Scientist: The target is an SMc04008-like domain-containing protein from an unclassified Erythrobacter, possibly just one domain of it, and the binder is a nanobody.

Target sequence: MTDQTDPLDSLDDEVAAAAFRRLVRHLRHRHDAQNIELMGLAGFCRNCLADWIRDAGYDGEKAQARELIHGMPMDEWKATKQQPATQEQIEAMEKSLTKNRADLR

Starting nanobody, numbered sequentially rather than by an antibody scheme: EVQLVESGGGLVQTGGSLRLSCTASGSISTLALIGWYRQVPGTQYELVAGILSSGKTHYEDSVKGRFTISRDNAKNTLYLQMNSLKPEDTGMYYCAGFDLEDESWSWGQGTQVTVSS

Predicted starting complex, target first:
Amino acid sequence: MTDQTDPLDSLDDEVAAAAFRRLVRHLRHRHDAQNIELMGLAGFCRNCLADWIRDAGYDGEKAQARELIHGMPMDEWKATKQQPATQEQIEAMEKSLTKNRADLR
Amino acid sequence: EVQLVESGGGLVQTGGSLRLSCTASGSISTLALIGWYRQVPGTQYELVAGILSSGKTHYEDSVKGRFTISRDNAKNTLYLQMNSLKPEDTGMYYCAGFDLEDESWSWGQGTQVTVSS
């Protein structure tokens, strides 16, 4: 009969992995969306995804995980894609982060 | 990268007080939402008290009126004054803030607070 668990838990791993890779590549393409803006909107960003794959078992160091997610070394991302945060963006991020679950990283 | 070092934890009886300190290797003002976070055994990390970039303070409901966060920019130090301590305040307390240039959290190693009945 009907399963009482969250249906997301039954999603095939290969399907979830493909969707995740699509999400990551989309975020690389949308480099106009700054990490600080994503933090303000939804309380996570590309760096959070890097942390999450490490939490899930990715064997690389923090810098390697960030490079994997951003599609380039972070020095290059900072020089070519990242913009200085505005005060409005910082305040939006801070407000958003107070709403996050207590497993902040 | 800014390094954070906590101190001031210890064992205290219910109703007692402690003052936690957090000293930064770089300017503490370069970190957003600089604050104190705790992990109570069997639970996840939670923001206890923070200072926003506006200068406003934010407190978790359960500590409001008992804890006071402050900072001394000249000493590059963040403080948490903890009064009227309860056994449920027991946990590992971390100083942390979000580095805006690196876009990641800086965490201290933590200091243990134990409140006995």

Where does it sit?

Colleague: Against several helices and neighboring loops. CDR1 and CDR2 meet the target helix carrying I90, E94 and L97, while CDR3 also reaches target N35, M39, R66 and Q82. Every structure and binding effect here is a computed prediction, with no measurement behind it.

Scientist: Take S53D/D102Y. In CDR2, S53 hydrogen-bonds to target Q87 and E94, and in CDR3, D102 forms a salt bridge with target R66.

Colleague: The predicted effect is negative, so the starting design remains the current lead. D53 keeps the bond to Q87 but puts a negative charge beside E94, and Y102 gives up the salt bridge. Either could be responsible.

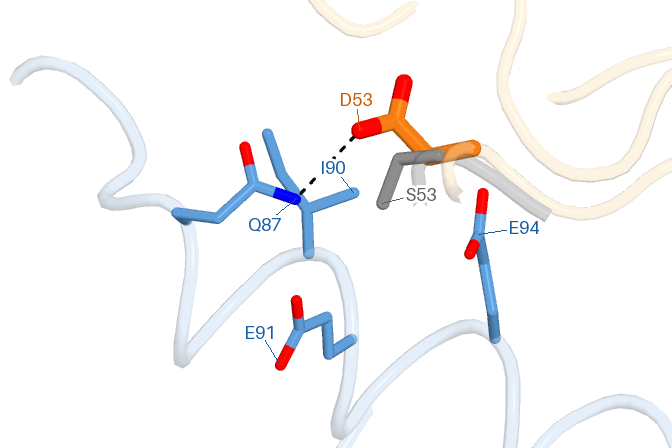
S53D near target Q87, I90 and E94, with the old side chain gray, the new one orange and target residues blue. Throughout, dashed lines are the polar contacts of just the one model drawn; a bond that most other predictions lack is treated as absent in the text.

Scientist: What about A32V/L100F? A32 in CDR1 only grazes target I90, M93 and E94, and L100 in CDR3 rests against I90.

Colleague: Predicted binding is about the same, and the mutant isn't kept. V32 now meets I90, and F100 touches target A85 as well as I90. There seems to be room for this extra bulk, without a net reward.

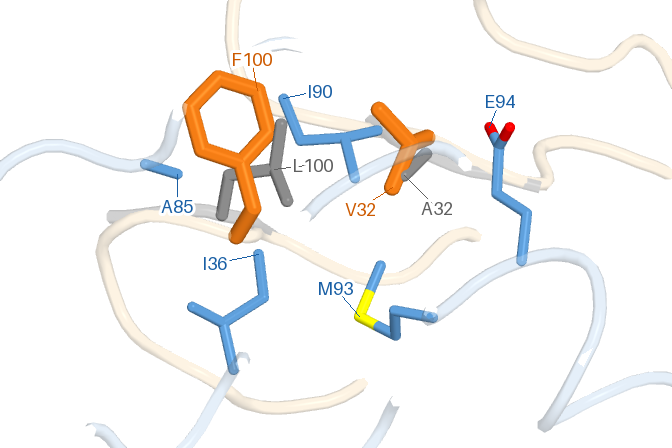
A32V and L100F with target I36, A85, I90, M93 and E94.

Scientist: And L33V/E101M? L33 in CDR1 touches target L97 and bonds to E94 through its backbone. E101 in CDR3 has a backbone bond to target Q82.

Colleague: This mutant is predicted to bind more weakly. V33 touches E94 and L97 but loses the hydrogen bond, while M101 keeps its bond to Q82. The shorter, branched valine may fit the helix less well, though removing the charge at 101 could also matter.

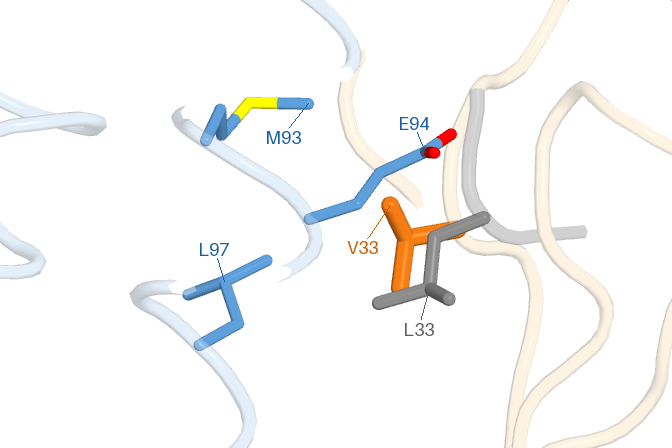
L33V beside target M93, E94 and L97.

Scientist: F98S/D102Q alters CDR3, where F98 lies against target M39 and M93 and D102 pairs with target R66. How does it fare?

Colleague: It is predicted to destabilize the complex. The modelled placement is too uncertain to read contacts from. Losing an aromatic ring between methionines is a plausible cost, but a charge disappears along with it.

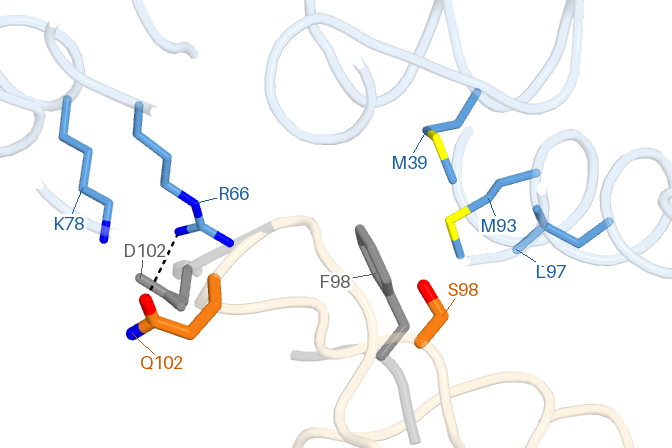
F98S and D102Q with target M39, R66, K78, M93 and L97.

Scientist: What does S53Y do alone, replacing the serine that bonds to target Q87 and E94?

Colleague: The predicted effect is neutral, so the starting design stays. Y53 loses the side-chain hydrogen bonds, keeps the backbone bond to E94 and leans on target I90. The new packing may offset the lost polar contacts.

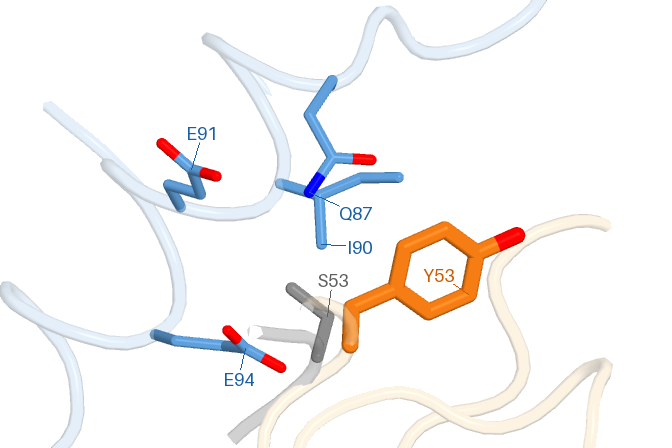
S53Y among target Q87, I90, E91 and E94.

Scientist: Then E103Q, in CDR3. E103 hydrogen-bonds to target N35, touches Q82 and makes a backbone bond to N47.

Colleague: It is predicted to bind more tightly and becomes the current lead. Q103 bonds to the backbone of target N35, I36 and Q83, and sits against I36 and Q82. Its amide can donate hydrogen bonds to carbonyls, which a charged glutamate cannot, and that probably suits this spot. Nearby, binder F98 gains contact with I36, while D102 leaves target R66 and pairs with K78.

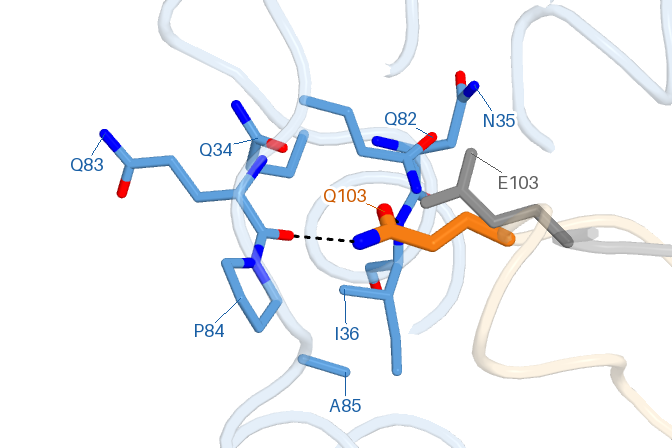
E103Q with target N35, I36, Q82 and Q83.

Scientist: On that background, what about S53R/L100M? S53 still bonds to target Q87 and E94, and L100 contacts I90.

Colleague: The predicted effect is strongly negative. R53 lies against E94 and keeps the backbone bond, but forms no salt bridge and loses the serine's side-chain bonds. M100 still touches I90. Since tyrosine at 53 also gives up those bonds without a net cost, the contacts don't explain so large a drop.

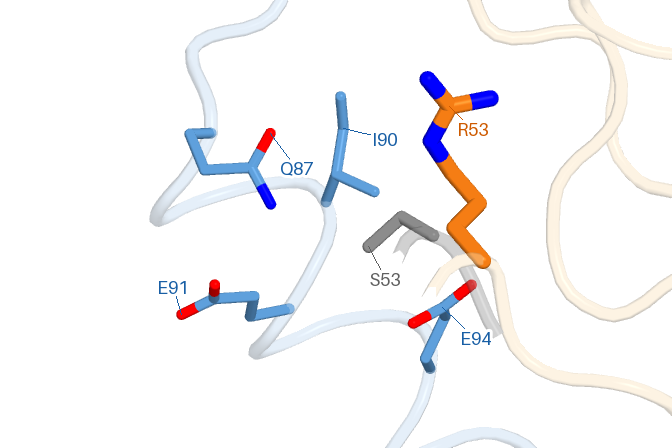
S53R beside target Q87, I90, E91 and E94.

Scientist: Consider L52Y/D102E, with L52 in CDR2 against target E94 and D102 paired with target K78.

Colleague: Predicted binding is essentially unchanged, and the current lead stays. Y52 extends to target T98 and E102 preserves the salt bridge, while binder S53 loses its bond to Q87. Either acid seems able to reach the flexible lysine.

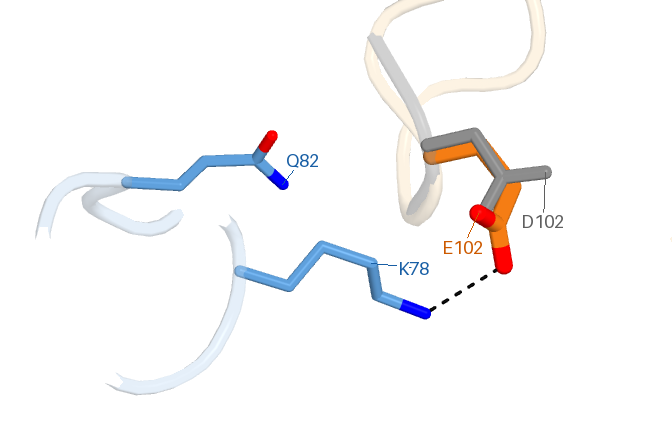
D102E with target K78 and Q82.

Scientist: How about A32G/L33F? A32 skims target I90, M93 and E94, and L33 now sits against E94 and L97.

Colleague: The pair is predicted to destabilize the complex. G32 no longer reaches I90, F33 keeps L97 but loses E94, and binder S53 loses Q87. A missing methyl or an awkward ring could each loosen CDR1's fit along the helix.

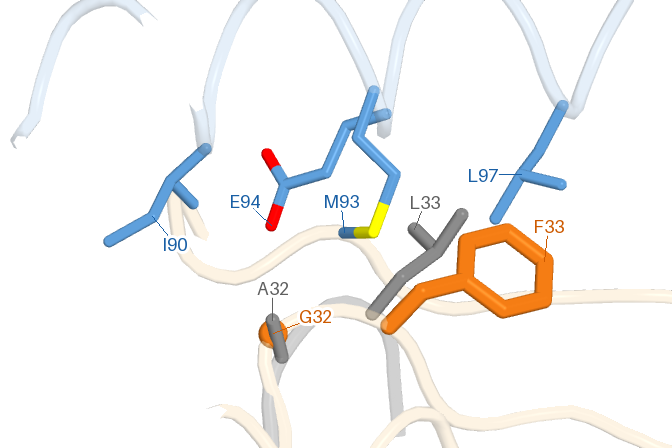
A32G and L33F with target I90, M93, E94 and L97.

Scientist: L33W/F98W replaces the leucine on target E94 and L97, and the phenylalanine on target I36, M39 and M93. What happens?

Colleague: The mutant is predicted to bind more weakly. W33 retains only L97, and W98 trades I36 for target C45. Binder S53 also loses its bonds to Q87 and E94, suggesting that the larger rings together displace CDR2 from the helix.

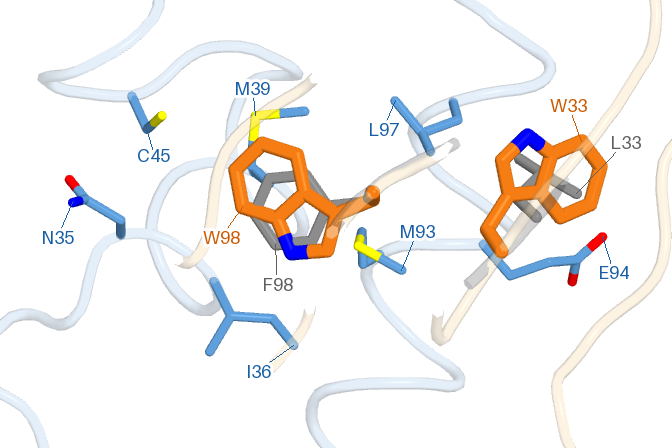
L33W and F98W with target I36, M39, C45, M93, E94 and L97.

Scientist: And F98Y by itself, at that same ring against target I36, M39 and M93?

Colleague: Its predicted effect is negative. Y98 touches the same residues, so the contacts alone don't show why. One inference is that the added hydroxyl sheds water in nonpolar surroundings without finding a hydrogen-bond partner.

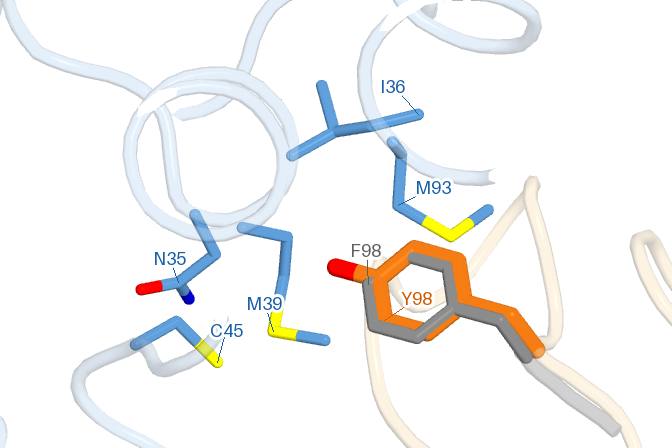
F98Y among target N35, I36, M39, C45 and M93.

Scientist: What of Q103S? The glutamine bonds to the backbone of target N35, I36 and Q83.

Colleague: It is predicted to destabilize the complex. S103 loses those bonds and has just a backbone bond to target R66. Binder F98 also loses I36, and E101 loses Q82. Serine is probably too short to span the gap, so polarity alone isn't enough.

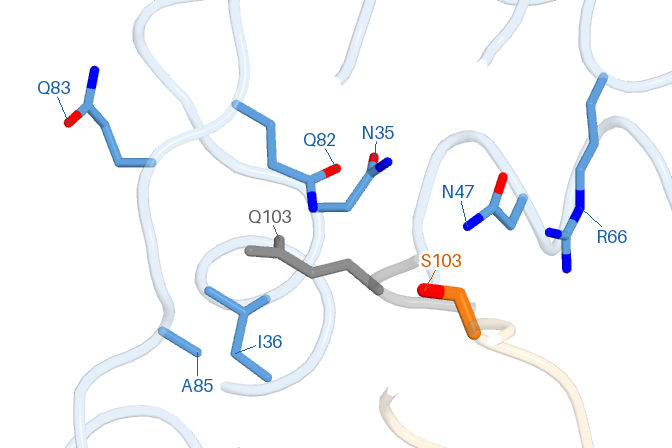
Q103S with target N35, I36, N47, R66, Q82 and Q83.

Scientist: Now A32I/L52M. A32 makes only glancing contact with target I90, M93 and E94, and L52 rests on E94.

Colleague: This one is predicted to stabilize the complex, and both changes enter the current lead. I32 settles against I90, M93 and E94, and M52 keeps the E94 contact, although binder S53 loses Q87. Isoleucine may fill space that alanine leaves and valine only partly occupies, but neither change appears alone, so credit stays with the pair.

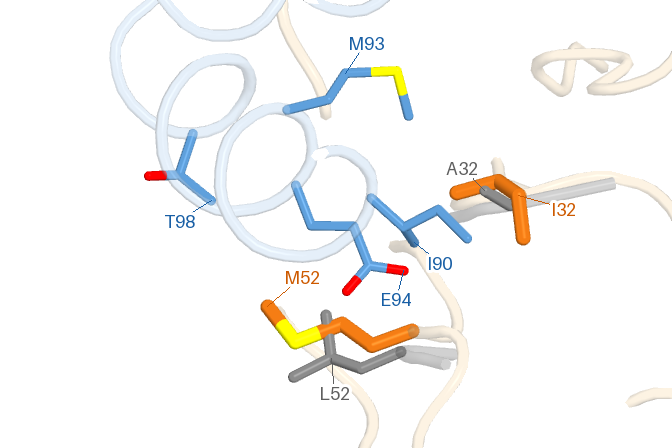
A32I and L52M with target I90, M93, E94 and T98.

Scientist: What about S53H/F98D, where S53 bonds to target E94 and F98 contacts target I36, M39 and M93?

Colleague: It is predicted to bind far more weakly, and the nanobody shifts position. H53 keeps only the backbone bond, D98 touches only M93, and binder L33 loses E94 and L97. A charge in that nonpolar patch is likely costly, though histidine may contribute.

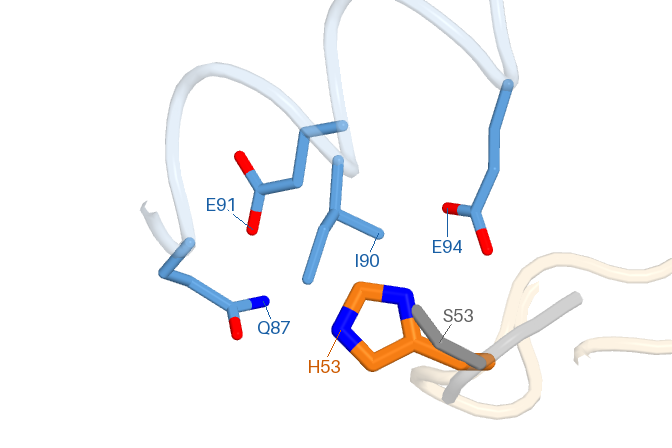
S53H near target Q87, I90, E91 and E94.

Scientist: Take E101D/S104D, in CDR3. E101 now has a salt bridge with target K78 besides its backbone bond to Q82. S104 touches target N47 and hydrogen-bonds to R66.

Colleague: The predicted effect is positive, making this the current lead. D104 forms a salt bridge with R66 and a hydrogen bond to N47, while D101 keeps Q82 but lets go of K78. Binder L33 and W105 gain contact with target M93, as I32 loses M93 and E94. Pairing an acid with the arginine is a plausible reason, though the changes aren't separated.

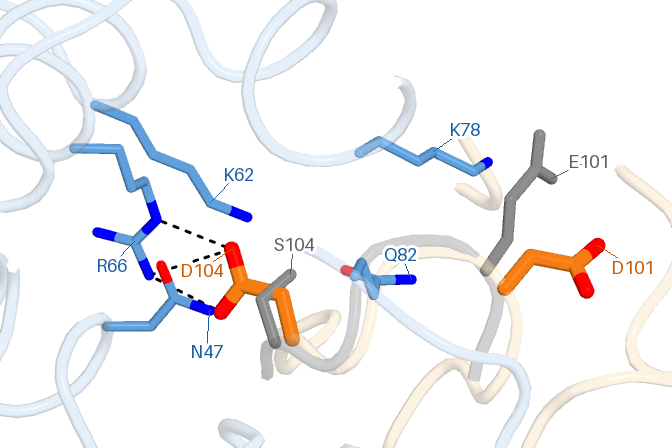
E101D and S104D with target N47, K62, R66, K78 and Q82.

Scientist: And L100M/Q103Y? L100 touches target I90, and Q103 bonds to the backbone of target N35, I36 and Q83.

Colleague: That is predicted to destabilize the complex severely, with the nanobody shifting. M100 adds contact with I36, and Y103 lies against N35, I36 and Q82 without the amide's bonds. Losing them probably hurts, as with serine, but L100M also accompanies the large drop with S53R, so it may share the blame.

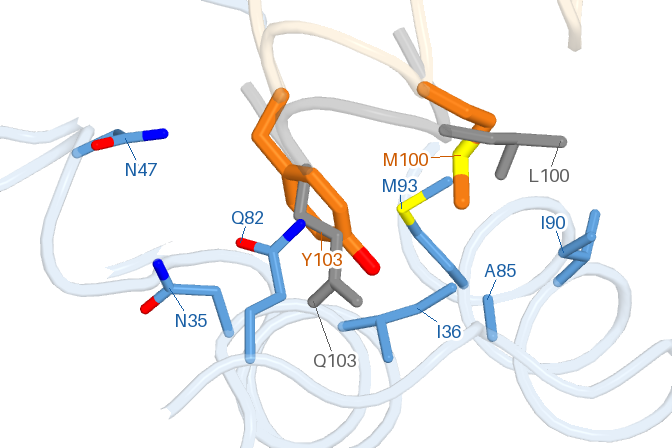
L100M and Q103Y with target N35, I36, Q82, A85 and I90.

Scientist: Which design comes out best overall?

Colleague: The one carrying A32I/L52M/E101D/E103Q/S104D. It is predicted to bind far more tightly than the start, and its interface is modelled with confidence.

Final sequence: EVQLVESGGGLVQTGGSLRLSCTASGSISTLILIGWYRQVPGTQYELVAGIMSSGKTHYEDSVKGRFTISRDNAKNTLYLQMNSLKPEDTGMYYCAGFDLDDQDWSWGQGTQVTVSS

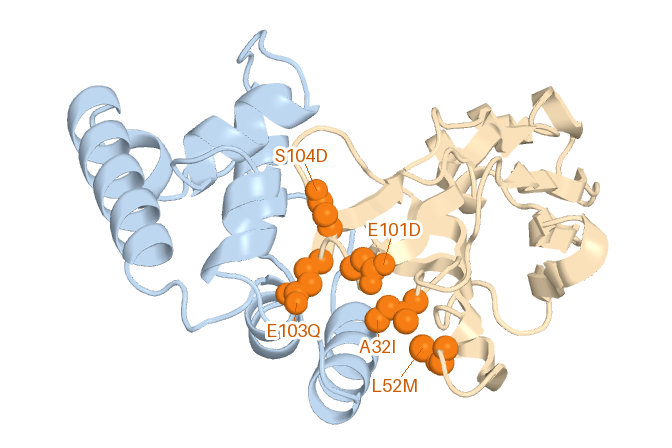
The whole final complex, with the target pale blue, the binder pale orange and side chains that differ from the start as orange spheres.

Scientist: So what does this target want from a binder?

Colleague: The predictions favor glutamine at binder position 103, long enough to reach the target backbone at N35, I36 and Q83, and phenylalanine at 98, against target I36, M39 and M93. Single changes support both.

With less certainty, they favor aliphatic side chains along the helix from target I90 to L97: isoleucine at binder 32, leucine at 33 and 100, and methionine at 52. Serine at 53 bonds to target E94, though tyrosine is tolerated. Acids suit the basic part of the site, with binder 102 facing target K78 and 104 facing R66, alongside aspartate at 101.

They disfavor a hydroxyl on the ring at 98, and glutamate or serine at 103. Judging from combined changes only, they also warn against aromatics at 33 or 103, serine, aspartate or tryptophan at 98, charged residues or histidine at 53, and methionine at 100.